Substitutions in a minibinder against adenine phosphoribosyltransferase

The target was adenine phosphoribosyltransferase from Actinomycetes.

Target sequence: MSGPVGDAGAEVAATVSTGMRDVQDFPLPGVLFKDISPLLADPQAFGMAVRALADAARAAGGVDLVSGVEARGFVLAAALANELNCGLVLVRKAGKLPPPTVTREYQLEYGTAVLEVPLGVLDGRRVYVVDDVLATGGTLAAATQLLTEAGAEISGTGVLLEIGFLNGRAALSGLSGSSGPRVTALLRV

Starting binder sequence: MTKEELQALYDLLAKKADEGDMEEMSKIFAILTDEAKRTGTPAAIKTYFKARRVRYEFAFNEF

Modelled complex:
């Protein structure tokens, strides 16, 4: 098979690939889980991944805020916001942020997501959204729609890993009825 | 199985995922996997891949 591929070049893709641990049948039989802990613990790999996401975010245009979804997305979003010298906004399960908030219930493959963001910090702001893994795209699509409804302009979406057979990229491009923000995946499998 | 029976099992799998019942999800997924292997029909294969998507979404949303 060809070497690692991703949207930020072969070196970045190889670094992300080496930094992830495959855990077969976790948490359920038939799932190959991607554990990012070794990447996060390796300062060179983590730094390279953050810089690659920052390059992608800058290429998408100006970014006023980075957003991440709990819990693993917070880690990447905070590091990226610091690298970009911009602000951070958290997307959480409803009931976790102090009011006032904007909340939305969204349909997922197996049920619904109920997410929230703070009221009054997103109006007219350009937001770059990050997470560790783009699987089916359901959570990121829901977060993107919630942020848009709260007044944000979504400049793009970045992830460490895209699981290609789950077709999550298509879910993001079709969700809002817009031409869609650019999706950057440092590694595709 | 018929298309209707496959759909019913898929719907139950999705319900068990929404309930967080990993044991029942796995039992139903095994049935759908075996049916796709046994028959190879387009309906059974499609249902298997839909069920696989649910399990991945659950895994990465909840863990």
């Amino acid at each position: 098979m060809s070497g690692p591929v991703g949207d930020a070049g072969a070196e970045v893709a190889a670094t992300v690939s080496t930094g992830m641990r495959d855990v077969q049948d976790f948490p359920l039989p038939g799932v190959l889980f991607k554990d990012i802990s070794p990447l996060l613990a390796d300062p060179q790999a983590f730094g390279m991944a953050v810089r690659a996401l920052a390059d992608a975010a800058r290429a998408a245009g100006g970014v006023d805020l980075v957003s991440g979804v709990e819990a693993r997305g917070f880690v990447l979003a905070a590091a990226l916001a610091n690298e970009l010298n911009c602000g951070l906004v958290l997307v959480r399960k409803a009931g976790k942020l102090p009011p006032p908030t904007v909340t939305r219930e969204y349909q997922l493959e197996y049920g619904t997501a109920v997410l929230e963001v703070p009221l009054g910090v997103l109006d007219g702001r350009r937001v770059y959204v990050v997470d560790d893994v783009l699987a089916t795209g359901g959570t990121l699509a829901a977060a993107t729609q919630l942020l848009t409804e709260a007044g944000a302009e979504i400049s793009g979406t970045g992830v460490l890993l895209e699981i290609g057979f789950l077709n999550g990229r298509a879910a993001l491009s079709g969700l809002s009825g817009s031409s869609g923000p650019r999706v950057t995946a440092l590694l595709r499998v | 199985m018929t298309k209707e029976e496959l759909q019913a099992l898929y719907d139950l799998l999705a319900k068990k995922a929404d309930e967080g019942d990993m044991e029942e999800m796995s039992k139903i997924f095994a049935i759908l996997t075996d049916e796709a292997k046994r028959t190879g029909t387009p309906a059974a294969i499609k249902t298997y891949f839909k069920a696989r998507r649910v399990r991945y979404e659950f895994a990465f949303n909840e863990f």

All structures and outcomes were computed predictions, and none was confirmed by experiment.

1. Changing binder arginine 53 to tyrosine gave a comparable predicted binder, so the starting design remained the template, the best design so far. In helix 3, Arg53 had formed a salt bridge with target Glu109 and a hydrogen bond to the target's Leu166 backbone. Tyrosine packed against both residues instead, apparently an even trade.

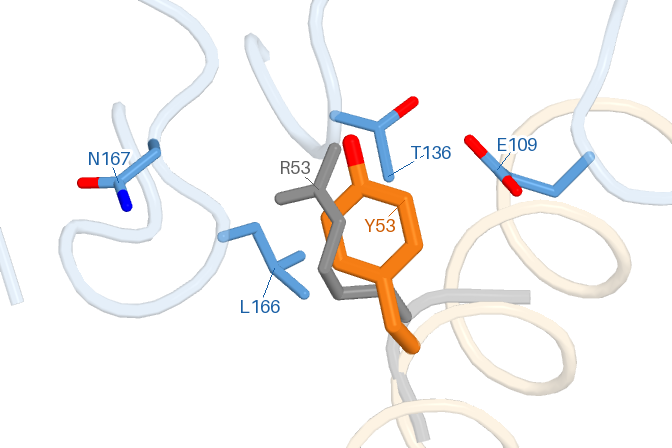
Arginine 53 to tyrosine near target Glu109, Thr136 and Leu166, with the old side chain gray, the new one orange and target residues blue. These views use one predicted model apiece and draw its polar contacts as dashes; the description keeps to bonds found in a majority of the models.

2. Alanine 17 to serine, arginine 52 to methionine, tyrosine 56 to arginine and phenylalanine 58 to leucine made a far poorer predicted binder. The variant could not be placed reliably. Losing the helix 3 rings that had lain against target Phe165, Leu166 and Tyr110 was a plausible cause.

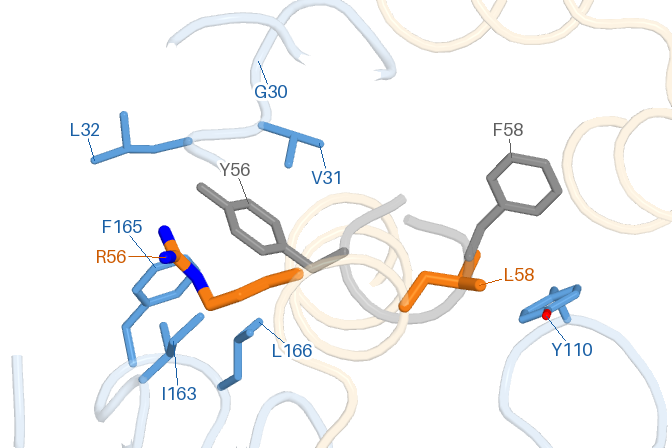
Tyrosine 56 to arginine and phenylalanine 58 to leucine, overlaid on the template's pose near target Tyr110, Phe165 and Leu166.

3. With leucine 12 to glutamate, the design was more likely to bind, by the model, and became the template. Neither side chain at this helix 1 position touched the target consistently, so contacts did not explain the gain.

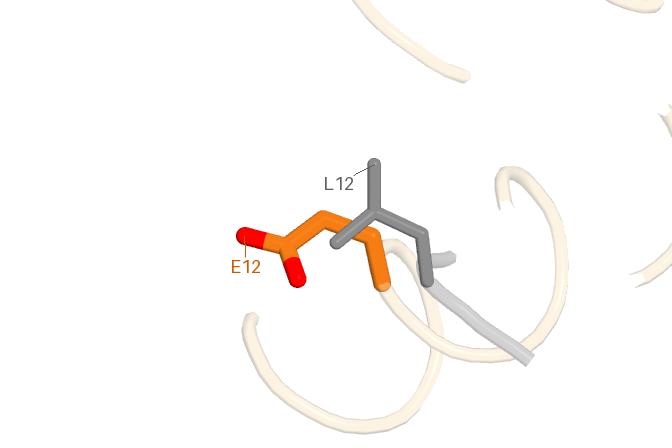
Leucine 12 to glutamate, with no target residue close enough to draw.

4. Aspartate 18 to asparagine, arginine 55 to tyrosine, phenylalanine 58 to methionine and phenylalanine 60 to methionine yielded a poorer predicted binder. Binder Met58 no longer reached target Leu28, and Met60 lost target Val133. Hydrogen bonds from binder Tyr56 to target Leu32 and from binder Asn61 to target Tyr110 also disappeared. Flexible methionines may have fitted less snugly than the rings, although no substitution was isolated.

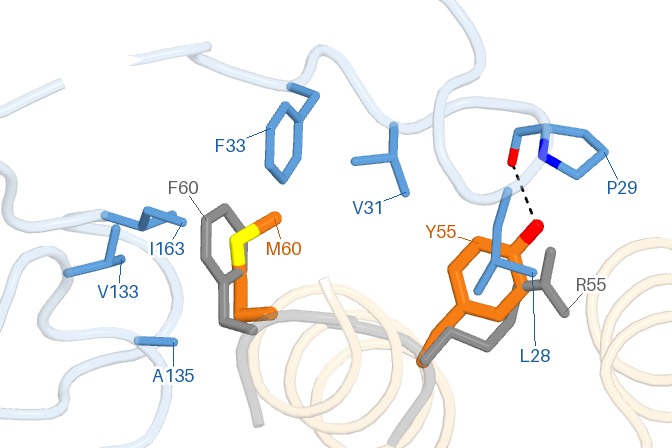
Phenylalanine 60 to methionine and arginine 55 to tyrosine near target Leu28, Pro29, Phe33 and Val133.

5. Tyrosine 10 to methionine, alanine 14 to serine, phenylalanine 29 to valine and phenylalanine 58 to methionine left the design about as likely to bind, by the model, and were not kept. Binder Ser14 and Met58 still met target Tyr110, and positions 10 and 29 had only grazed the target. Met58 again lost target Leu28, suggesting that this loss alone did not account for step 4.

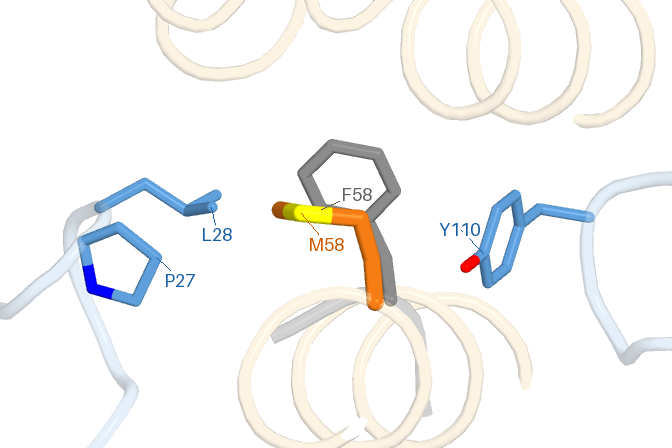
Phenylalanine 58 to methionine beside target Pro27, Leu28 and Tyr110.

6. After methionine 25 to glycine, valine 54 to serine, arginine 55 to glutamate and phenylalanine 60 to tryptophan, the design was far less likely to bind, by the model. No dependable arrangement of the complex emerged. Glycine and serine removed hydrophobic groups that had covered target Leu28 and Tyr110, and tryptophan may have been too bulky, but the effects could not be separated.

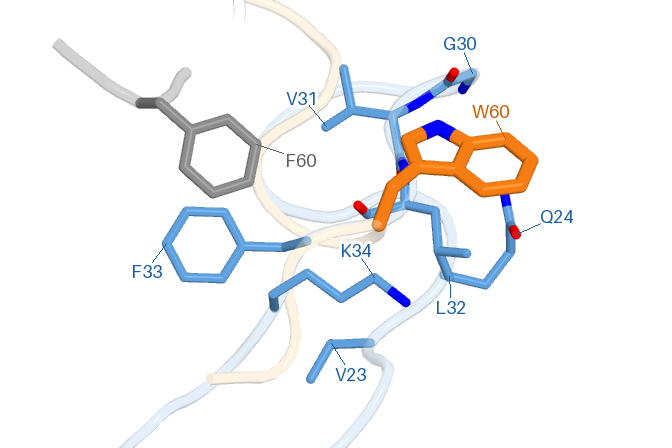
Phenylalanine 60 to tryptophan, overlaid on the template's pose near target Val31, Leu32, Phe33 and Lys34.

7. The single substitution of phenylalanine 60 to glutamine produced a poorer predicted binder. From helix 3, the ring had occupied a hydrophobic pocket formed by target Phe33, Val133, Ala135 and Ile163. Glutamine offered a hydrogen bond to the Val133 backbone, which apparently could not make up for the lost nonpolar packing.

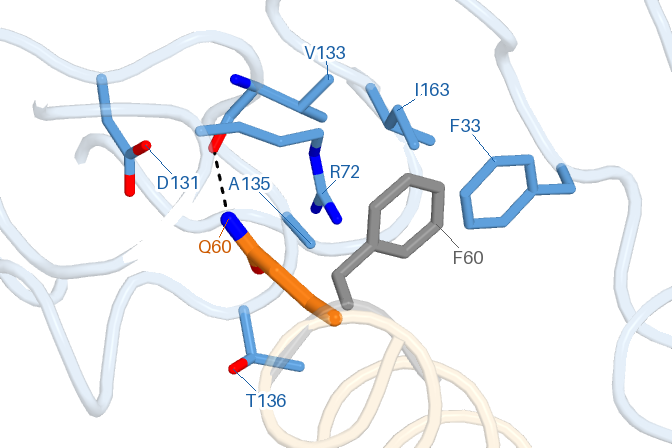
Phenylalanine 60 to glutamine among target Phe33, Val133, Ala135 and Ile163.

8. Arginine 55 to histidine gave a far better predicted binder, which became the template. Like arginine, this helix 3 histidine rested on target Leu28 and hydrogen-bonded to the target's Pro29 backbone. The gains lay nearby: binder Phe29 settled against target Pro29 and Gly30, and binder Arg52 formed a hydrogen bond to the Gly30 backbone. The compact ring may have let this target loop sit closer to the binder.

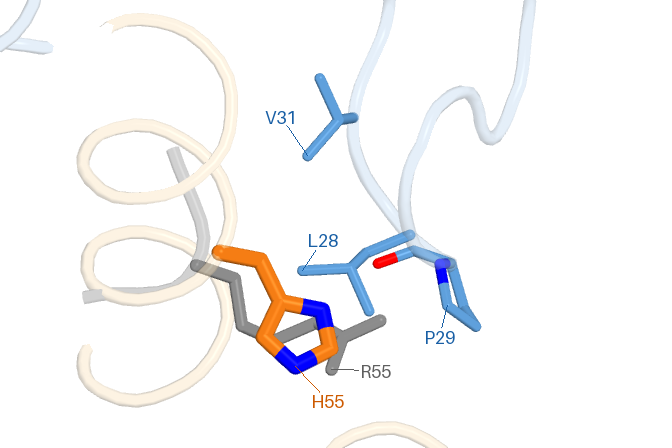
Arginine 55 to histidine beside target Leu28, Pro29 and Val31.

9. Lysine 15 to glutamate, aspartate 21 to asparagine, phenylalanine 49 to lysine and phenylalanine 60 to tyrosine made the design more likely to bind, by the model, and all four entered the template. Of these, only Tyr60 touched the target steadily, preserving the pocket contacts and adding a hydrogen bond to the backbone of target Lys34. That bond was a plausible source of the gain, though the other substitutions may have contributed. Binder Arg52 lost its new hydrogen bond, which therefore seemed dispensable.

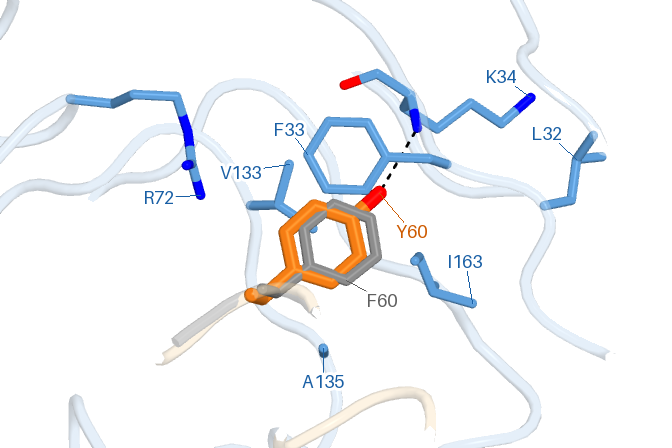
Phenylalanine 60 to tyrosine among target Phe33, Lys34, Val133 and Ile163.

10. Aspartate 18 to proline resulted in a similar predicted binder, and the template stood. Both residues lay against target Tyr110 from helix 1, although binder Ala14 lost its contact with that ring. Proline often disrupts helices but appeared to be tolerated here.

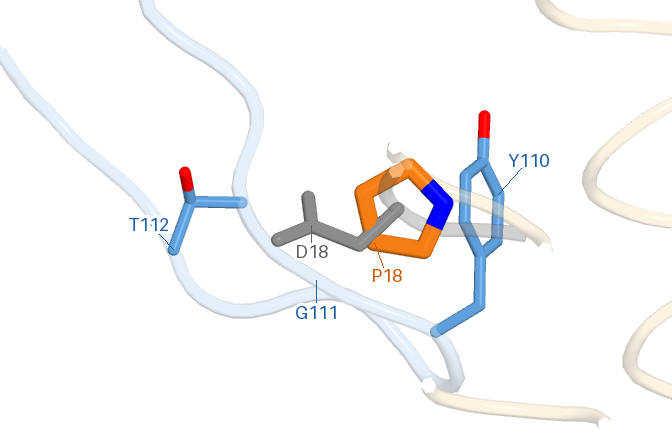
Aspartate 18 to proline near target Tyr110, Gly111 and Thr112.

11. Methionine 22 to tryptophan, tyrosine 56 to lysine, alanine 59 to phenylalanine and tyrosine 60 to phenylalanine gave a far poorer predicted binder. Its position on the target was too uncertain to read contacts. Phe60 had served in earlier templates, so likelier causes were the charge at position 56 or the added bulk at positions 22 and 59, both of which had faced target Pro27.

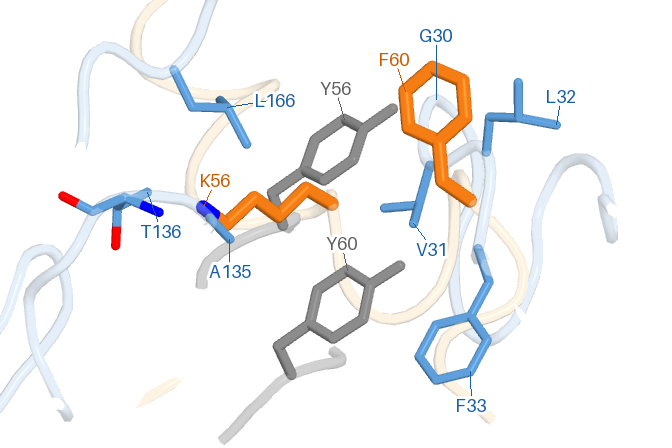
Tyrosine 60 to phenylalanine and tyrosine 56 to lysine, overlaid on the template's pose near target Val31, Phe33 and Leu166.

12. With arginine 53 to methionine, tyrosine 60 to methionine, glutamate 62 to alanine and phenylalanine 63 to methionine, the design was much less likely to bind, by the model. Binder Met60 only brushed the pocket and lacked the bond to target Lys34. The salt bridges from binder positions 53 and 62 to target Glu109 and Lys93 also vanished. In light of steps 1 and 7, the vacated pocket probably mattered more than the Glu109 bridge.

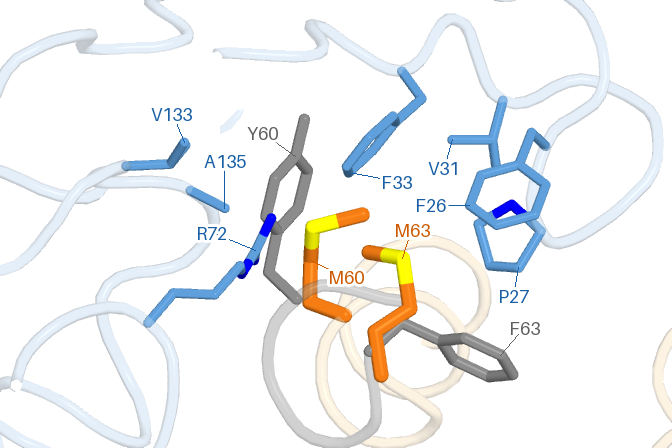
Tyrosine 60 to methionine and phenylalanine 63 to methionine near target Phe26, Pro27, Phe33 and Ala135.

13. Methionine 22 to phenylalanine, phenylalanine 29 to alanine, valine 54 to tyrosine and glutamate 57 to aspartate produced a much poorer predicted binder. In helix 2, Ala29 was too short to reach target Pro29 and Gly30, and Phe22 lost target Pro27. Binder Asp57 kept the glutamate's hydrogen bonds, but binder Ala14 and Ala17 came away from target Tyr110, perhaps displaced by the larger Tyr54. No single cause could be assigned.

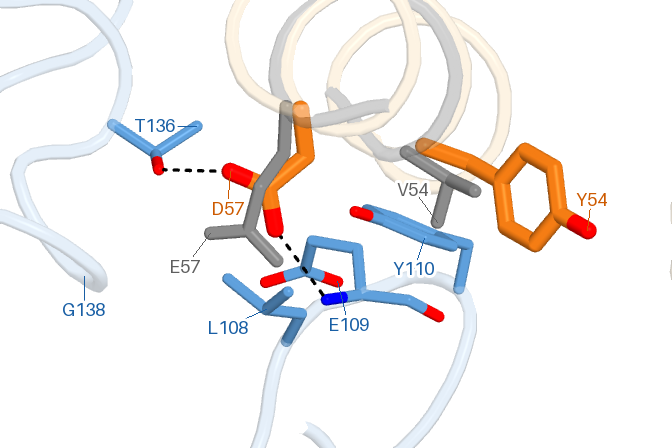
Glutamate 57 to aspartate and valine 54 to tyrosine near target Leu108, Glu109, Tyr110 and Thr136.

14. Alanine 17 to phenylalanine, phenylalanine 29 to tryptophan, tyrosine 56 to valine and phenylalanine 63 to aspartate left the design less likely to bind, by the model. The new rings at positions 17 and 29 retained the existing contacts. Binder Val56, however, reached only target Leu166, and the terminal Asp63 left target Phe26 and Pro27. Lost aromatic packing at either position could have explained the decline.

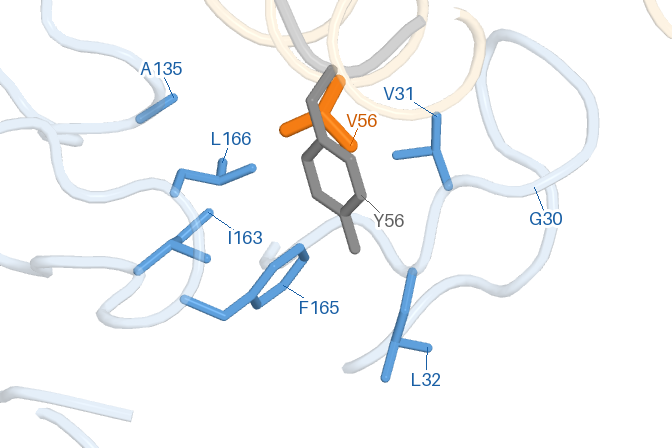
Tyrosine 56 to valine near target Val31, Ile163, Phe165 and Leu166.

15. Arginine 53 to valine made the design about as likely to bind, by the model, and was not carried forward. Valine sat against target Glu109 and Leu166 without the arginine's salt bridge or hydrogen bond. As in step 1, simple packing seemed sufficient here.

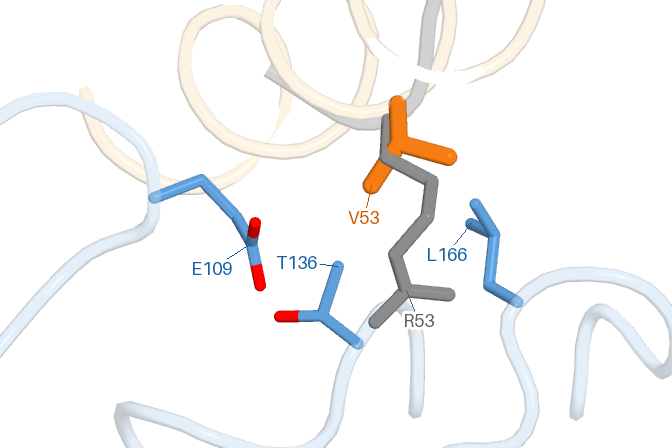
Arginine 53 to valine beside target Glu109, Thr136 and Leu166.

16. Methionine 22 to phenylalanine, glutamate 57 to isoleucine, tyrosine 60 to glutamate and asparagine 61 to tyrosine yielded a far poorer predicted binder. The binder shifted on the target. Its Ile57 lacked the hydrogen bonds to target Glu109 and Thr136, and its Glu60 gave up most of the hydrophobic pocket to bond with Thr136. Binder Tyr61 exchanged bonds to target Tyr110 and Thr139 for one to the target's Val114 backbone. Disturbing the pocket and the polar network together probably unseated helix 3.

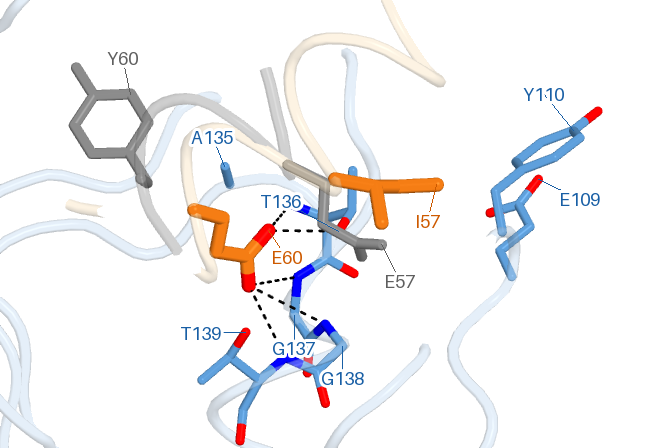
Tyrosine 60 to glutamate and glutamate 57 to isoleucine near target Glu109, Tyr110, Ala135 and Thr136.

17. Tyrosine 56 to lysine, on its own, made the design far less likely to bind, by the model. The tyrosine had spanned target Val31, Ile163, Phe165 and Leu166 and hydrogen-bonded to the target's Leu32 backbone. Lysine kept only Phe165 and Leu166, suggesting that a flexible, charged chain suited this nonpolar patch poorly. This substitution could have accounted for much of step 11.

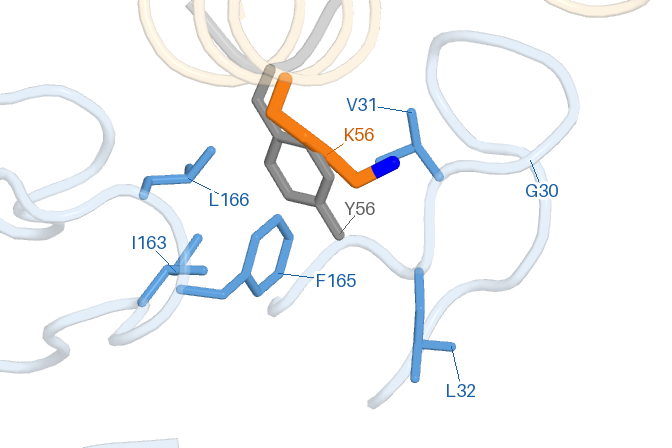
Tyrosine 56 to lysine among target Val31, Leu32, Ile163, Phe165 and Leu166.

18. Alanine 17 to glycine gave a predicted binder on a par with the template, which was retained. Without its methyl group, this helix 1 residue only skimmed target Tyr110. A new hydrogen bond between the backbones of binder Asp18 and target Tyr110 may have compensated.

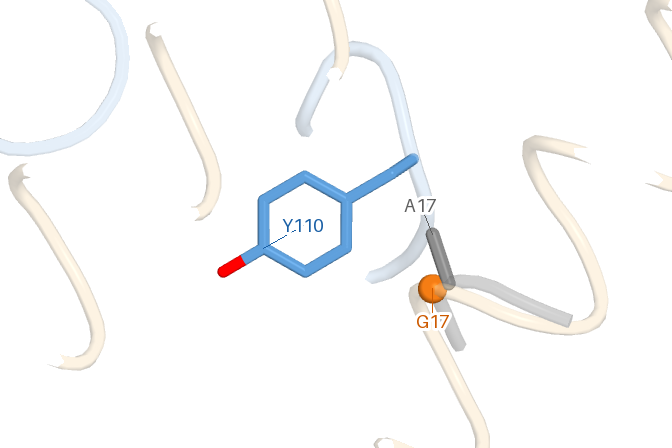
Alanine 17 to glycine beside target Tyr110.

The best design was the template from step 9, a far better predicted binder than the starting design, with a confidently modelled interface. It carried leucine 12 to glutamate, lysine 15 to glutamate, aspartate 21 to asparagine, phenylalanine 49 to lysine, arginine 55 to histidine and phenylalanine 60 to tyrosine.

Final binder sequence: MTKEELQALYDELAEKADEGNMEEMSKIFAILTDEAKRTGTPAAIKTYKKARRVHYEFAYNEF

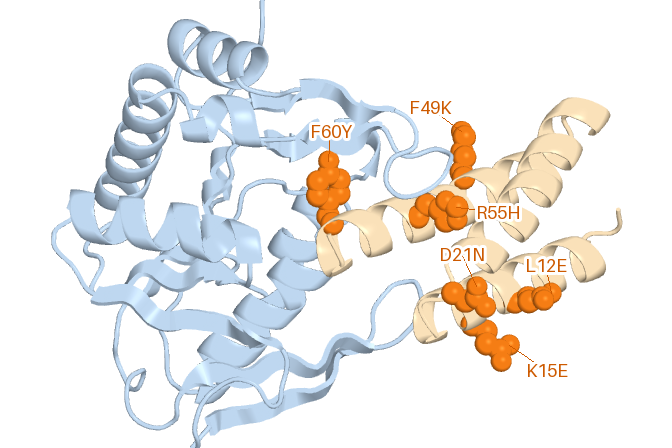
The whole final complex, with the target pale blue, the binder pale orange and side chains that differ from the start as orange spheres.

Overall, the predictions favored an interface carried by binder helix 3, with aromatic side chains at positions 56 and 60 covering the target's hydrophobic surfaces. Tyrosine suited both and also reached the target backbone with a hydrogen bond, although its advantage over phenylalanine at 60 was never isolated. At binder position 55, the predictions strongly favored histidine over arginine, accompanied by packing of binder Phe29 against the target loop at Pro29 and Gly30. Glutamate at binder position 12 helped for reasons the contacts did not reveal.

On the weaker evidence of combined substitutions, the predictions also favored keeping the binder's polar Glu57, Asn61 and Glu62 and its nonpolar Met22, Met25 and Phe63. Binder positions 17, 18 and 53 tolerated the single substitutions tried. The clearest changes to avoid were replacing the ring at 56 or 60 with a charged or polar chain, and every combination that put valine or methionine in those places was also a poorer predicted binder.